# Side-chain substitutions in a minibinder against a bacterial mutase

A helix-borne methionine, its flexible nonpolar side chain approached by two binder helices, is the most distinctive residue of this site on bacterial N5-carboxyaminoimidazole ribonucleotide mutase. The binder is a 68-residue, three-helix protein. All structures and effects on binding described here come from computation, not experiment.

Target sequence: MSEPVVGVLVASPSELAIMQQAGAILERLGIPHETRVMSAARSPDVVDEYARTAFERGLKVLICTTGISGHLASAVAARTILPVIGVPIASEHMDGTMALVITAQMPRGVPVATVGVDASVNAAILAAQILGVADTEIQARLWKFKDDLAEGLRL

Starting binder: MTEEQREIRRIIYAYLRRKKEQYLEKNPDGDPDVIEDFRLARETVDERLEAGVHIPMDFVYLFEAKIV

A model of the two together, with the target as the first chain:
């Protein structure tokens, strides 16, 4: 059983379904991952501890959903040296524009790498690409994945 | 804060207020986490502006268009 190298954080259980698509991509690319539900309003100390310990636990990339406050991704990015990918989430009451802007418009020095609204699949691919910089097995899987896209794979 | 930043804040606050009202109209017993997220969004905007983060007016313009 492989230890996870990608941590996926969602702010509420309602976001699990869209992030399962990210999980499926990571599985397709053979990348061990874990998914956790953490609320800044309910569990601020859990978020802090997760982010502060992520590096020593072997995680290499973190993927966070973000709502209109940007709180989850911001809190995580401030507490880790790992790259943080933000996935702005649309909902029935918000179309994702505010989440997109606030996720991307981080203070200098504390970046969040932001994908498009609801673009959980691209977040997973980006995580794989980050890992692939120094991992020849992941590089080979990524090249195969690009070939599949060129041959009509739909995500 | 500059005058432009105060205007950016005013527009975003109005946008958030209107969207919260729309949410509560549809969800009278609204989810406390959603309600709190609106409050935290205002705090985040304040923090970003105080930190000198640029929020392009074209984004603010999109929010203004949605205050109906």
């Amino acid at each position: 059983m492989s230890e996870p190298v990608v941590g996926v954080l969602v702010a509420s259980p309602s976001e699990l379904a869209i992030m399962q698509q990210a999980g499926a991509i990571l599985e397709r690319l053979g990348i061990p991952h874990e998914t956790r539900v953490m609320s800044a309003a309910r569990s601020p100390d859990v978020v802090d501890e997760y982010a502060r310990t992520a590096f020593e636990r072997g995680l290499k990339v973190l993927i966070c959903t973000t709502g209109i406050s940007g709180h989850l991704a911001s809190a995580v990015a401030a507490r880790t040296i790992l790259p943080v990918i933000g996935v702005p989430i649309a909902s029935e009451h918000m179309d994702g524009t505010m989440a997109l802007v606030i996720t991307a418009q981080m203070p200098r020095g504390v970046p969040v790498a932001t994908v498009g609204v609801d673009a959980s699949v691209n977040a997973a691919i980006l995580a794989a690409q980050i890992l692939g910089v120094a991992d020849t097995e992941i590089q080979a899987r990524l090249w195969k994945f690009k070939d599949d896209l060129a041959e009509g794979l739909r995500l | 804060m500059t005058e432009e930043q105060r205007e950016i804040r005013r527009i975003i606050y109005a946008y958030l207020r209107r969207k919260k009202e729309q949410y509560l109209e549809k969800n009278p017993d609204g989810d406390p986490d959603v309600i709190e997220d609106f409050r935290l969004a205002r705090e985040t905007v304040d923090e970003r502006l105080e930190a000198g983060v640029h929020i392009p007016m074209d984004f603010v313009y999109l929010f203004e268009a949605k205050i109906v």

The methionine is the target's Met98, flanked by Thr97, Val101 and Ile102. Binder helix 1 lies against Met98 and the target loop carrying His93 and Met94, while helix 2 runs past the target's Ile68, Ser69 and His71 towards Gln105, Met106 and Pro107. Helix 3 covers the Met98 helix. Each variant is made from, and compared with, the best design so far, called the baseline.

## F38K/R48Q

The grip of the F38K/R48Q variant is predicted to loosen sharply. In binder helix 2, Phe38 rests against the target's Ile68, His93 and Met94. Arg48, on the same helix, hydrogen-bonds to Ser74 and the backbone of Ile102 and Gln105, and lies along Ile102, Met106 and Pro107. The variant cannot be placed reliably, so its contacts are unknown, and either substitution could be responsible.

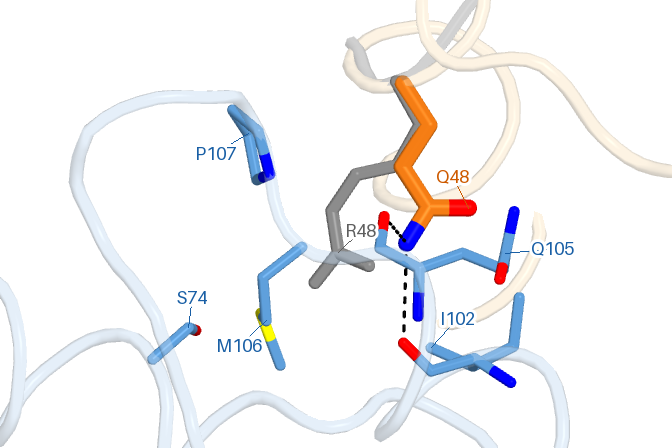
R48Q beside target Ser74, Ile102 and Gln105 to Pro107, with the old side chain gray, the new one orange and target residues blue. Throughout, dashed lines are the polar contacts of just the one model drawn; the text follows the consensus of the predictions, so the two can differ.

## L62V/F63L

The binder bearing L62V/F63L outperforms the baseline in the prediction. In helix 3, position 62 only grazes the target's Thr97, before and after. Leu63 keeps the phenylalanine's contacts with Thr97 and Met98 but gives up Val101. Elsewhere, binder Lys66 settles against Asp95 and Leu16 withdraws from Met98. A flexible aliphatic side chain may fit here better than a ring, although its effect is not isolated. Both substitutions enter the baseline.

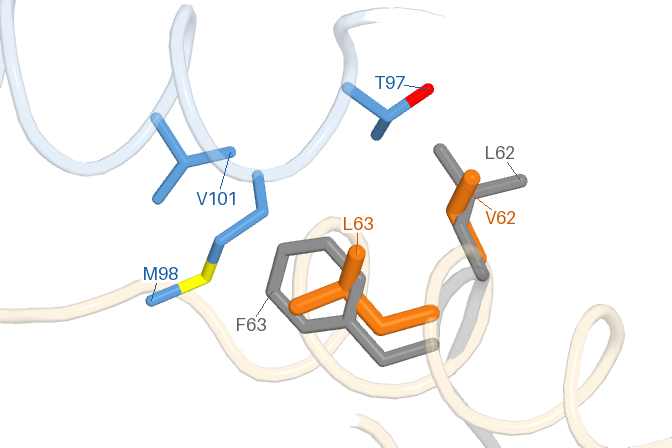
F63L and L62V near target Thr97, Met98 and Val101.

## D37E/R48T

When D37E/R48T is applied, modelled binding weakens greatly. Glu37 in helix 2 preserves the aspartate's contact with the target's Ile68 and its hydrogen bond to Ser69, and adds a bond to the Ser69 backbone. Thr48 merely brushes Gln105. The likelier cause is therefore the loss of arginine's reach and hydrogen-bond donors.

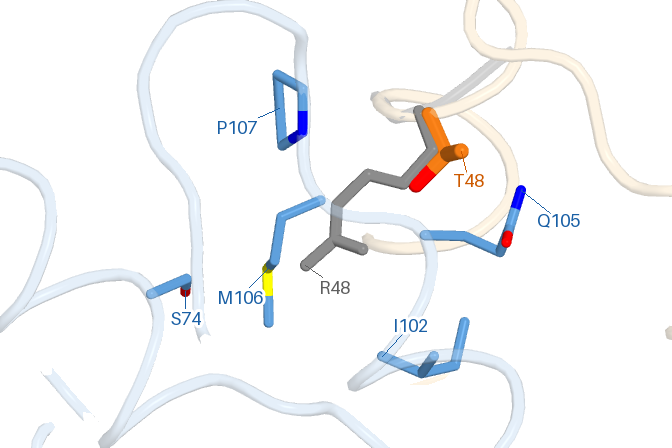
R48T with target Ser74, Ile102 and Gln105 to Pro107.

## P56E/L63V

Should P56E/L63V be adopted, the target is expected to be held far more weakly. Binder loop position 56 remains at the fringe of the target's Gln105. Val63 scarcely reaches Thr97 and Met98, which leucine covers, and binder Arg48 no longer rests against Ile102. Valine is probably too short, though removing a proline may also unsettle the loop.

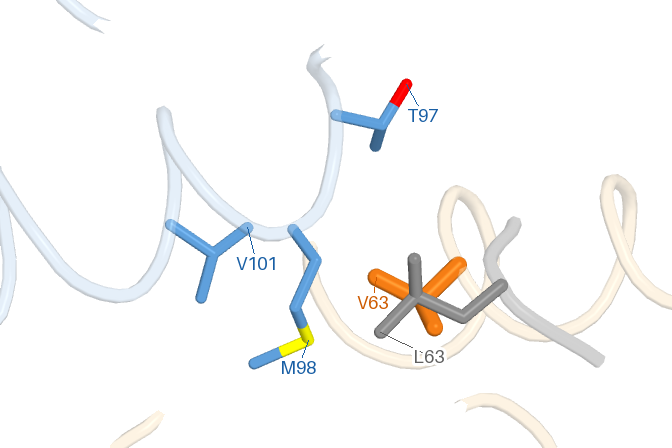
L63V facing target Thr97, Met98 and Val101.

## K19L/E36Q/F38Y

The K19L/E36Q/F38Y variant has a looser predicted grip. In helix 1, Lys19 lies against the target's Met94, whereas Leu19 only skims Asp95. Position 36 in helix 2 stays marginal to the target's Ala41. Tyr38 keeps Ile68 and hydrogen-bonds to the His93 backbone, but leaves Met94. Binder Tyr15 likewise trades Met94 for a hydrogen bond to Asp95, while Asp37 moves against Met94. The new polar contacts apparently fail to repay the nonpolar cover lost from this methionine.

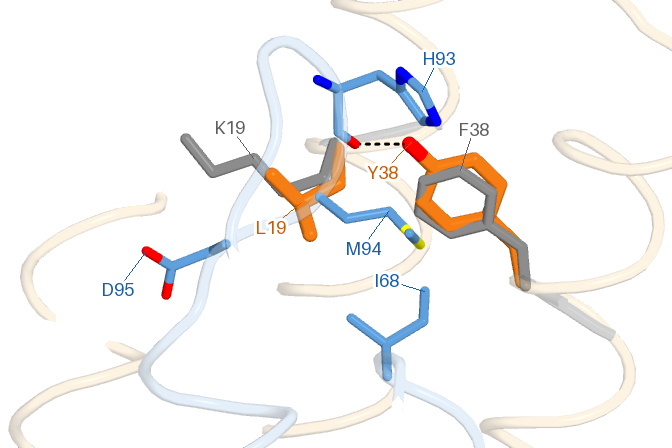
F38Y and K19L around target Ile68, His93, Met94 and Asp95.

## Y23A/F38L

The binder bearing Y23A/F38L is computed to underperform the baseline. Ala23 in helix 1 still meets the target's His93, as tyrosine does, while Leu38 retains Ile68 but loses Met94. A salt bridge from binder Lys26 to Glu92 and a hydrogen bond from Asp37 to the Ser69 backbone do not compensate. Phenylalanine may be better shaped to span Ile68 and Met94, though the smaller residue at 23 could also contribute.

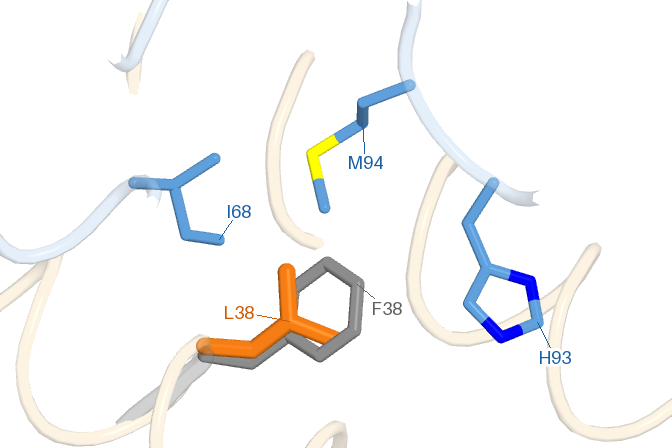
F38L beside target Ile68, His93 and Met94.

## D37G/L40D

With D37G/L40D applied, the modelled interaction weakens. Gly37 forfeits the hydrogen bond to the target's Ser69 and most of the contact with Ile68. One helical turn away, Asp40 keeps leucine's contact with His71 and hydrogen-bonds to both Ser69 and His71, while binder Ala51 gains Pro107. Relocating the carboxylate thus seems insufficient, and glycine may also destabilize helix 2.

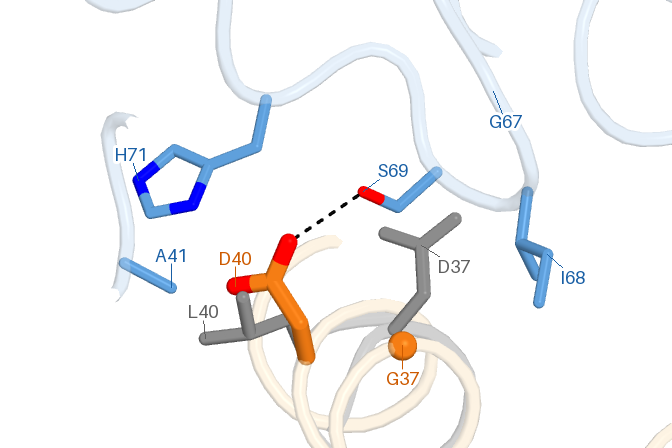
L40D and D37G near target Gly67, Ile68, Ser69 and His71.

## R48F/V53D

Adopting R48F/V53D would leave the target held much more weakly, according to the prediction. Phe48 lies against the target's Gln105, Met106 and Pro107 but supplies none of arginine's hydrogen bonds. In the binder loop, Val53 nestles against Gln105 and Pro107, whereas Asp53 only grazes Pro107 and Arg108. Both changes plausibly hurt, despite binder Leu16 regaining Met98.

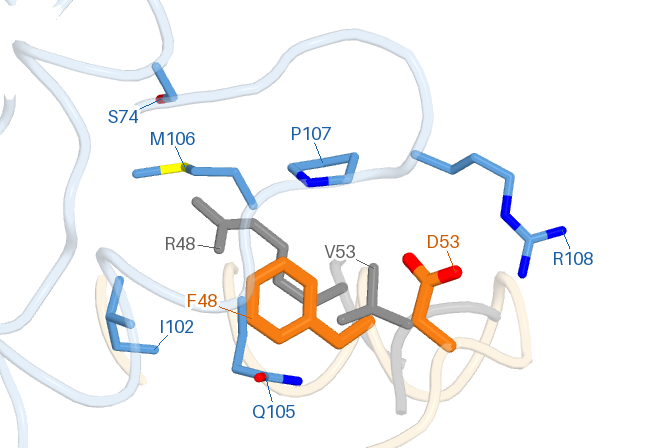
R48F and V53D with target Ser74, Ile102 and Gln105 to Arg108.

## D37V/L40F

The predicted grip of the D37V/L40F variant loosens markedly. Valine cannot reproduce the hydrogen bond from Asp37 to the target's Ser69, and phenylalanine adds bulk where Leu40 meets His71. No dependable arrangement of the complex emerges, so these explanations remain conjecture.

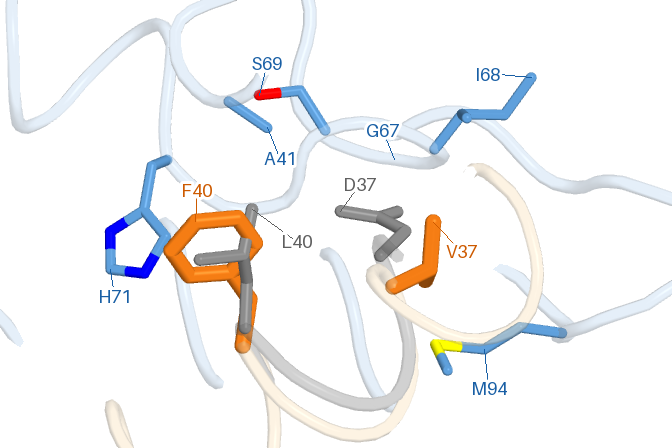
D37V and L40F near target Ile68, Ser69 and His71.

## L16D/K19R

The binder bearing L16D/K19R falls short of the baseline in predicted binding. In helix 1, Leu16 lightly touches the target's Ile68 and Met98, and Asp16 retains only the touch on Ile68. Arg19 skims His93 and Met94 without resting on Met94 as lysine does. A charge beside nonpolar residues and thinner cover over Met94 are both plausible costs.

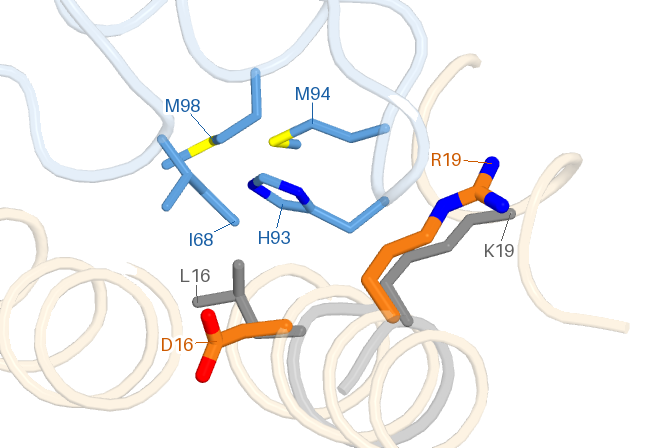
K19R and L16D with target Ile68, His93, Met94 and Met98.

## V53Y/L63A

When V53Y/L63A is applied, binding is expected to weaken greatly. Tyr53 keeps the target's Gln105 and exchanges Pro107 for Met106, hydrogen-bonding to its backbone. Ala63 makes no lasting contact. Binder Leu16 and Phe59 move onto Met98, the latter also onto Thr97, but Ile12 and Tyr15 leave Met98, and Arg48 loses its bond to Ser74. As with valine, a short residue at 63 appears to leave this patch poorly filled.

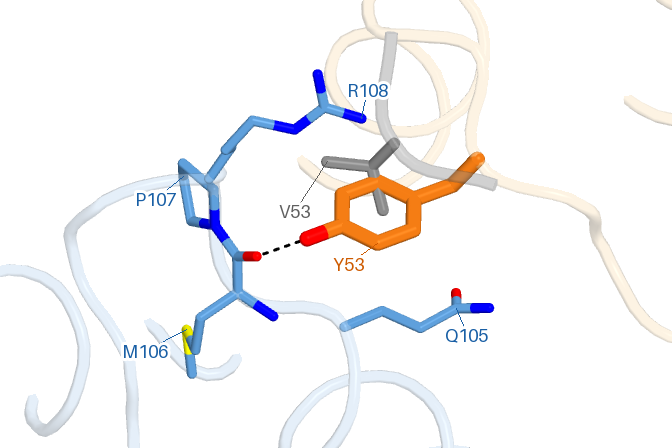
V53Y beside target Gln105, Met106, Pro107 and Arg108.

## R42F/F59L

Should R42F/F59L be adopted, the target is predicted to be held more tightly. Binder position 42, in helix 2, makes no persistent target contact with either side chain. In helix 3, Phe59 rests on the target's Val101, whereas Leu59 just reaches Gln105. Binder Glu36 and Ala51 gain contact with the target's Ala41 and Pro107, respectively, while Phe38 loses Met94 and Lys66 sits less closely against Asp95. These contacts do not clearly explain the gain. Both substitutions join the baseline.

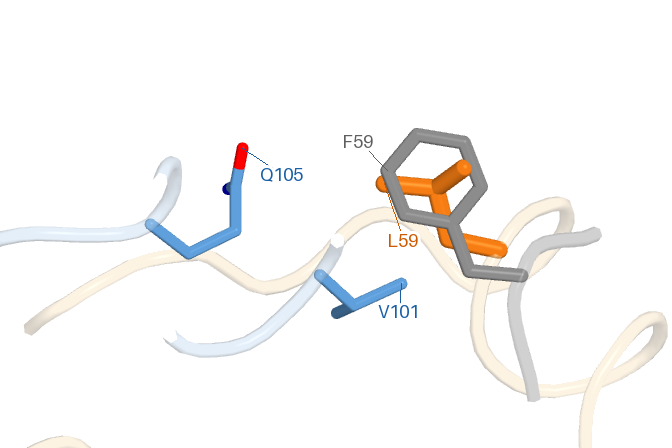
F59L near target Val101 and Gln105.

## Y23N/R48F

The grip of the Y23N/R48F variant loosens greatly in the model. Asn23 still meets the target's His93. Phe48 covers Ile102, Gln105, Met106 and Pro107, yet lacks arginine's hydrogen bonds to the backbone of Ile102 and Gln105. Elsewhere, binder Phe38 regains Met94 and Ala51 loses Pro107. With so much packing preserved, the result suggests that the polar tip of Arg48 matters.

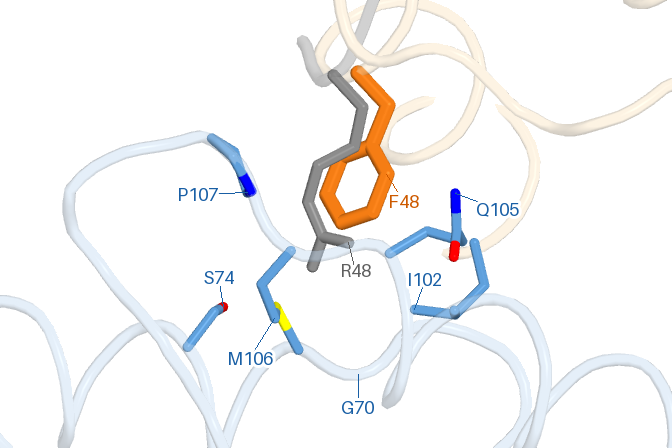
R48F among target Ser74, Ile102 and Gln105 to Pro107.

## R48Q/I55Y

The binder bearing R48Q/I55Y is predicted to fall far below the baseline. Glutamine is shorter than arginine and uncharged, and tyrosine enlarges a loop residue that only brushes the target's Val101 and Gln105. The complex cannot be modelled with confidence. The same happens with F38K/R48Q, which casts suspicion on the shared substitution.

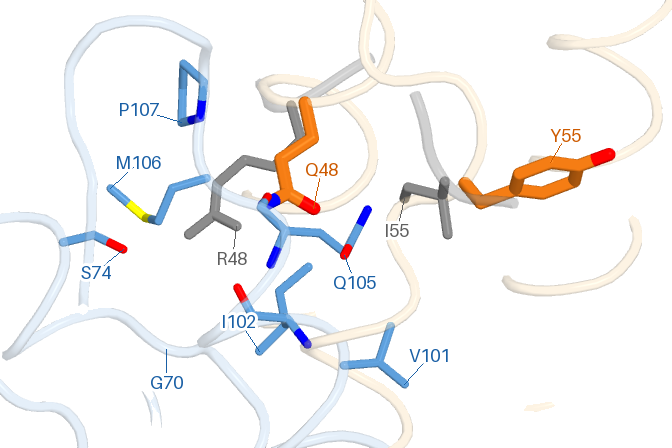
R48Q and I55Y, laid onto the earlier design's pose, near target Val101, Ile102 and Gln105 to Pro107.

## Y13F/D58P/Y61R

When Y13F/D58P/Y61R is applied, computed binding strengthens. Position 13 in helix 1 and positions 58 and 61 in helix 3 make no sustained target contact, before or after, although binder Phe38 returns to the target's Met94. Any benefit is presumably indirect, perhaps through proline steadying the start of helix 3, and cannot be assigned to one substitution. All three are carried forward.

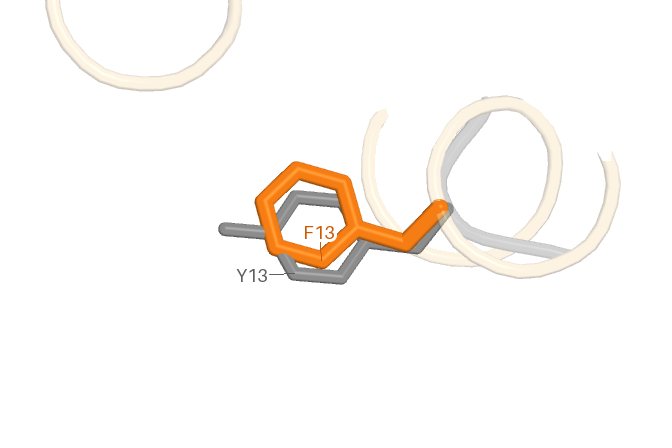
Y13F, with no target residue close enough to be drawn.

## V45I/R48V

With V45I/R48V adopted, the target is expected to be held far more weakly. In helix 2, Ile45 makes firm contact with the target's Met98, which Val45 only grazes. Val48, however, hardly reaches Ile102 and Gln105 and cannot hydrogen-bond through its side chain. The added packing seems unable to offset the missing arginine.

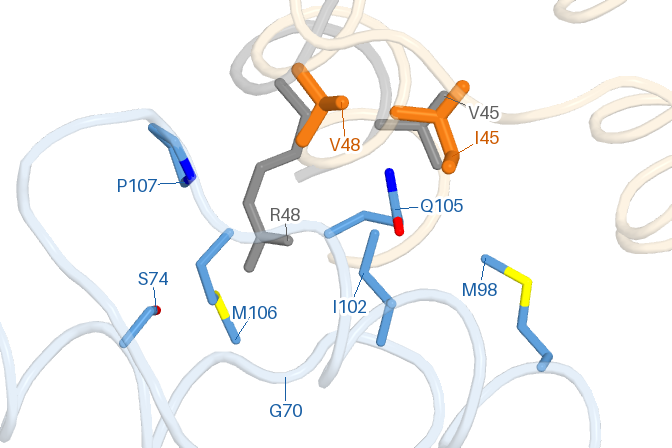
R48V and V45I with target Met98, Ile102 and Gln105 to Pro107.

## The resulting design

The best design carries Y13F/R42F/D58P/F59L/Y61R/L62V/F63L. Its predicted binding is far better than that of the starting binder, and its interface is modelled with confidence, with Leu59 now resting on the target's Val101.

Final binder: MTEEQREIRRIIFAYLRRKKEQYLEKNPDGDPDVIEDFRLAFETVDERLEAGVHIPMPLVRVLEAKIV

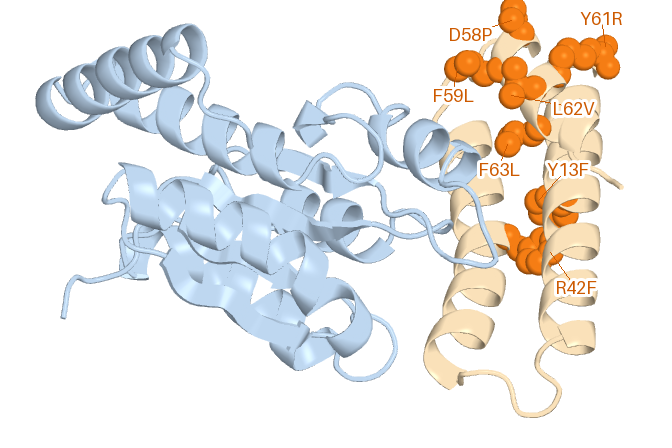
The whole final complex, with the target pale blue, the binder pale orange and side chains that differ from the start as orange spheres.

## What the target asks of a binder

The predictions most consistently favor arginine at binder position 48, long enough to lie along the target's Ile102, Met106 and Pro107 while donating hydrogen bonds to the backbone of Ile102 and Gln105. Every variant replacing it fares far worse, although each also carries another substitution.

Over the target's Met98 helix, the predictions favor leucine at 63 and accommodate it at 59, with binder Ile12 and Tyr15 completing the cover. They also favor keeping Phe38 against Ile68 and Met94, Lys19 along Met94, Asp37 bonded to Ser69, Leu40 against His71 and Val53 beside Pro107. The salt bridges from binder Asp33 and Lys66 to the target's Arg42 and Asp95 persist but are not directly tested.

The changes to avoid, on this computed evidence, are shortening position 63 to valine or alanine, placing acidic residues at 16 or 53, and trading established nonpolar contacts for extra hydrogen bonds. Positions that do not touch the target still merit attention, since changes there can improve predicted binding.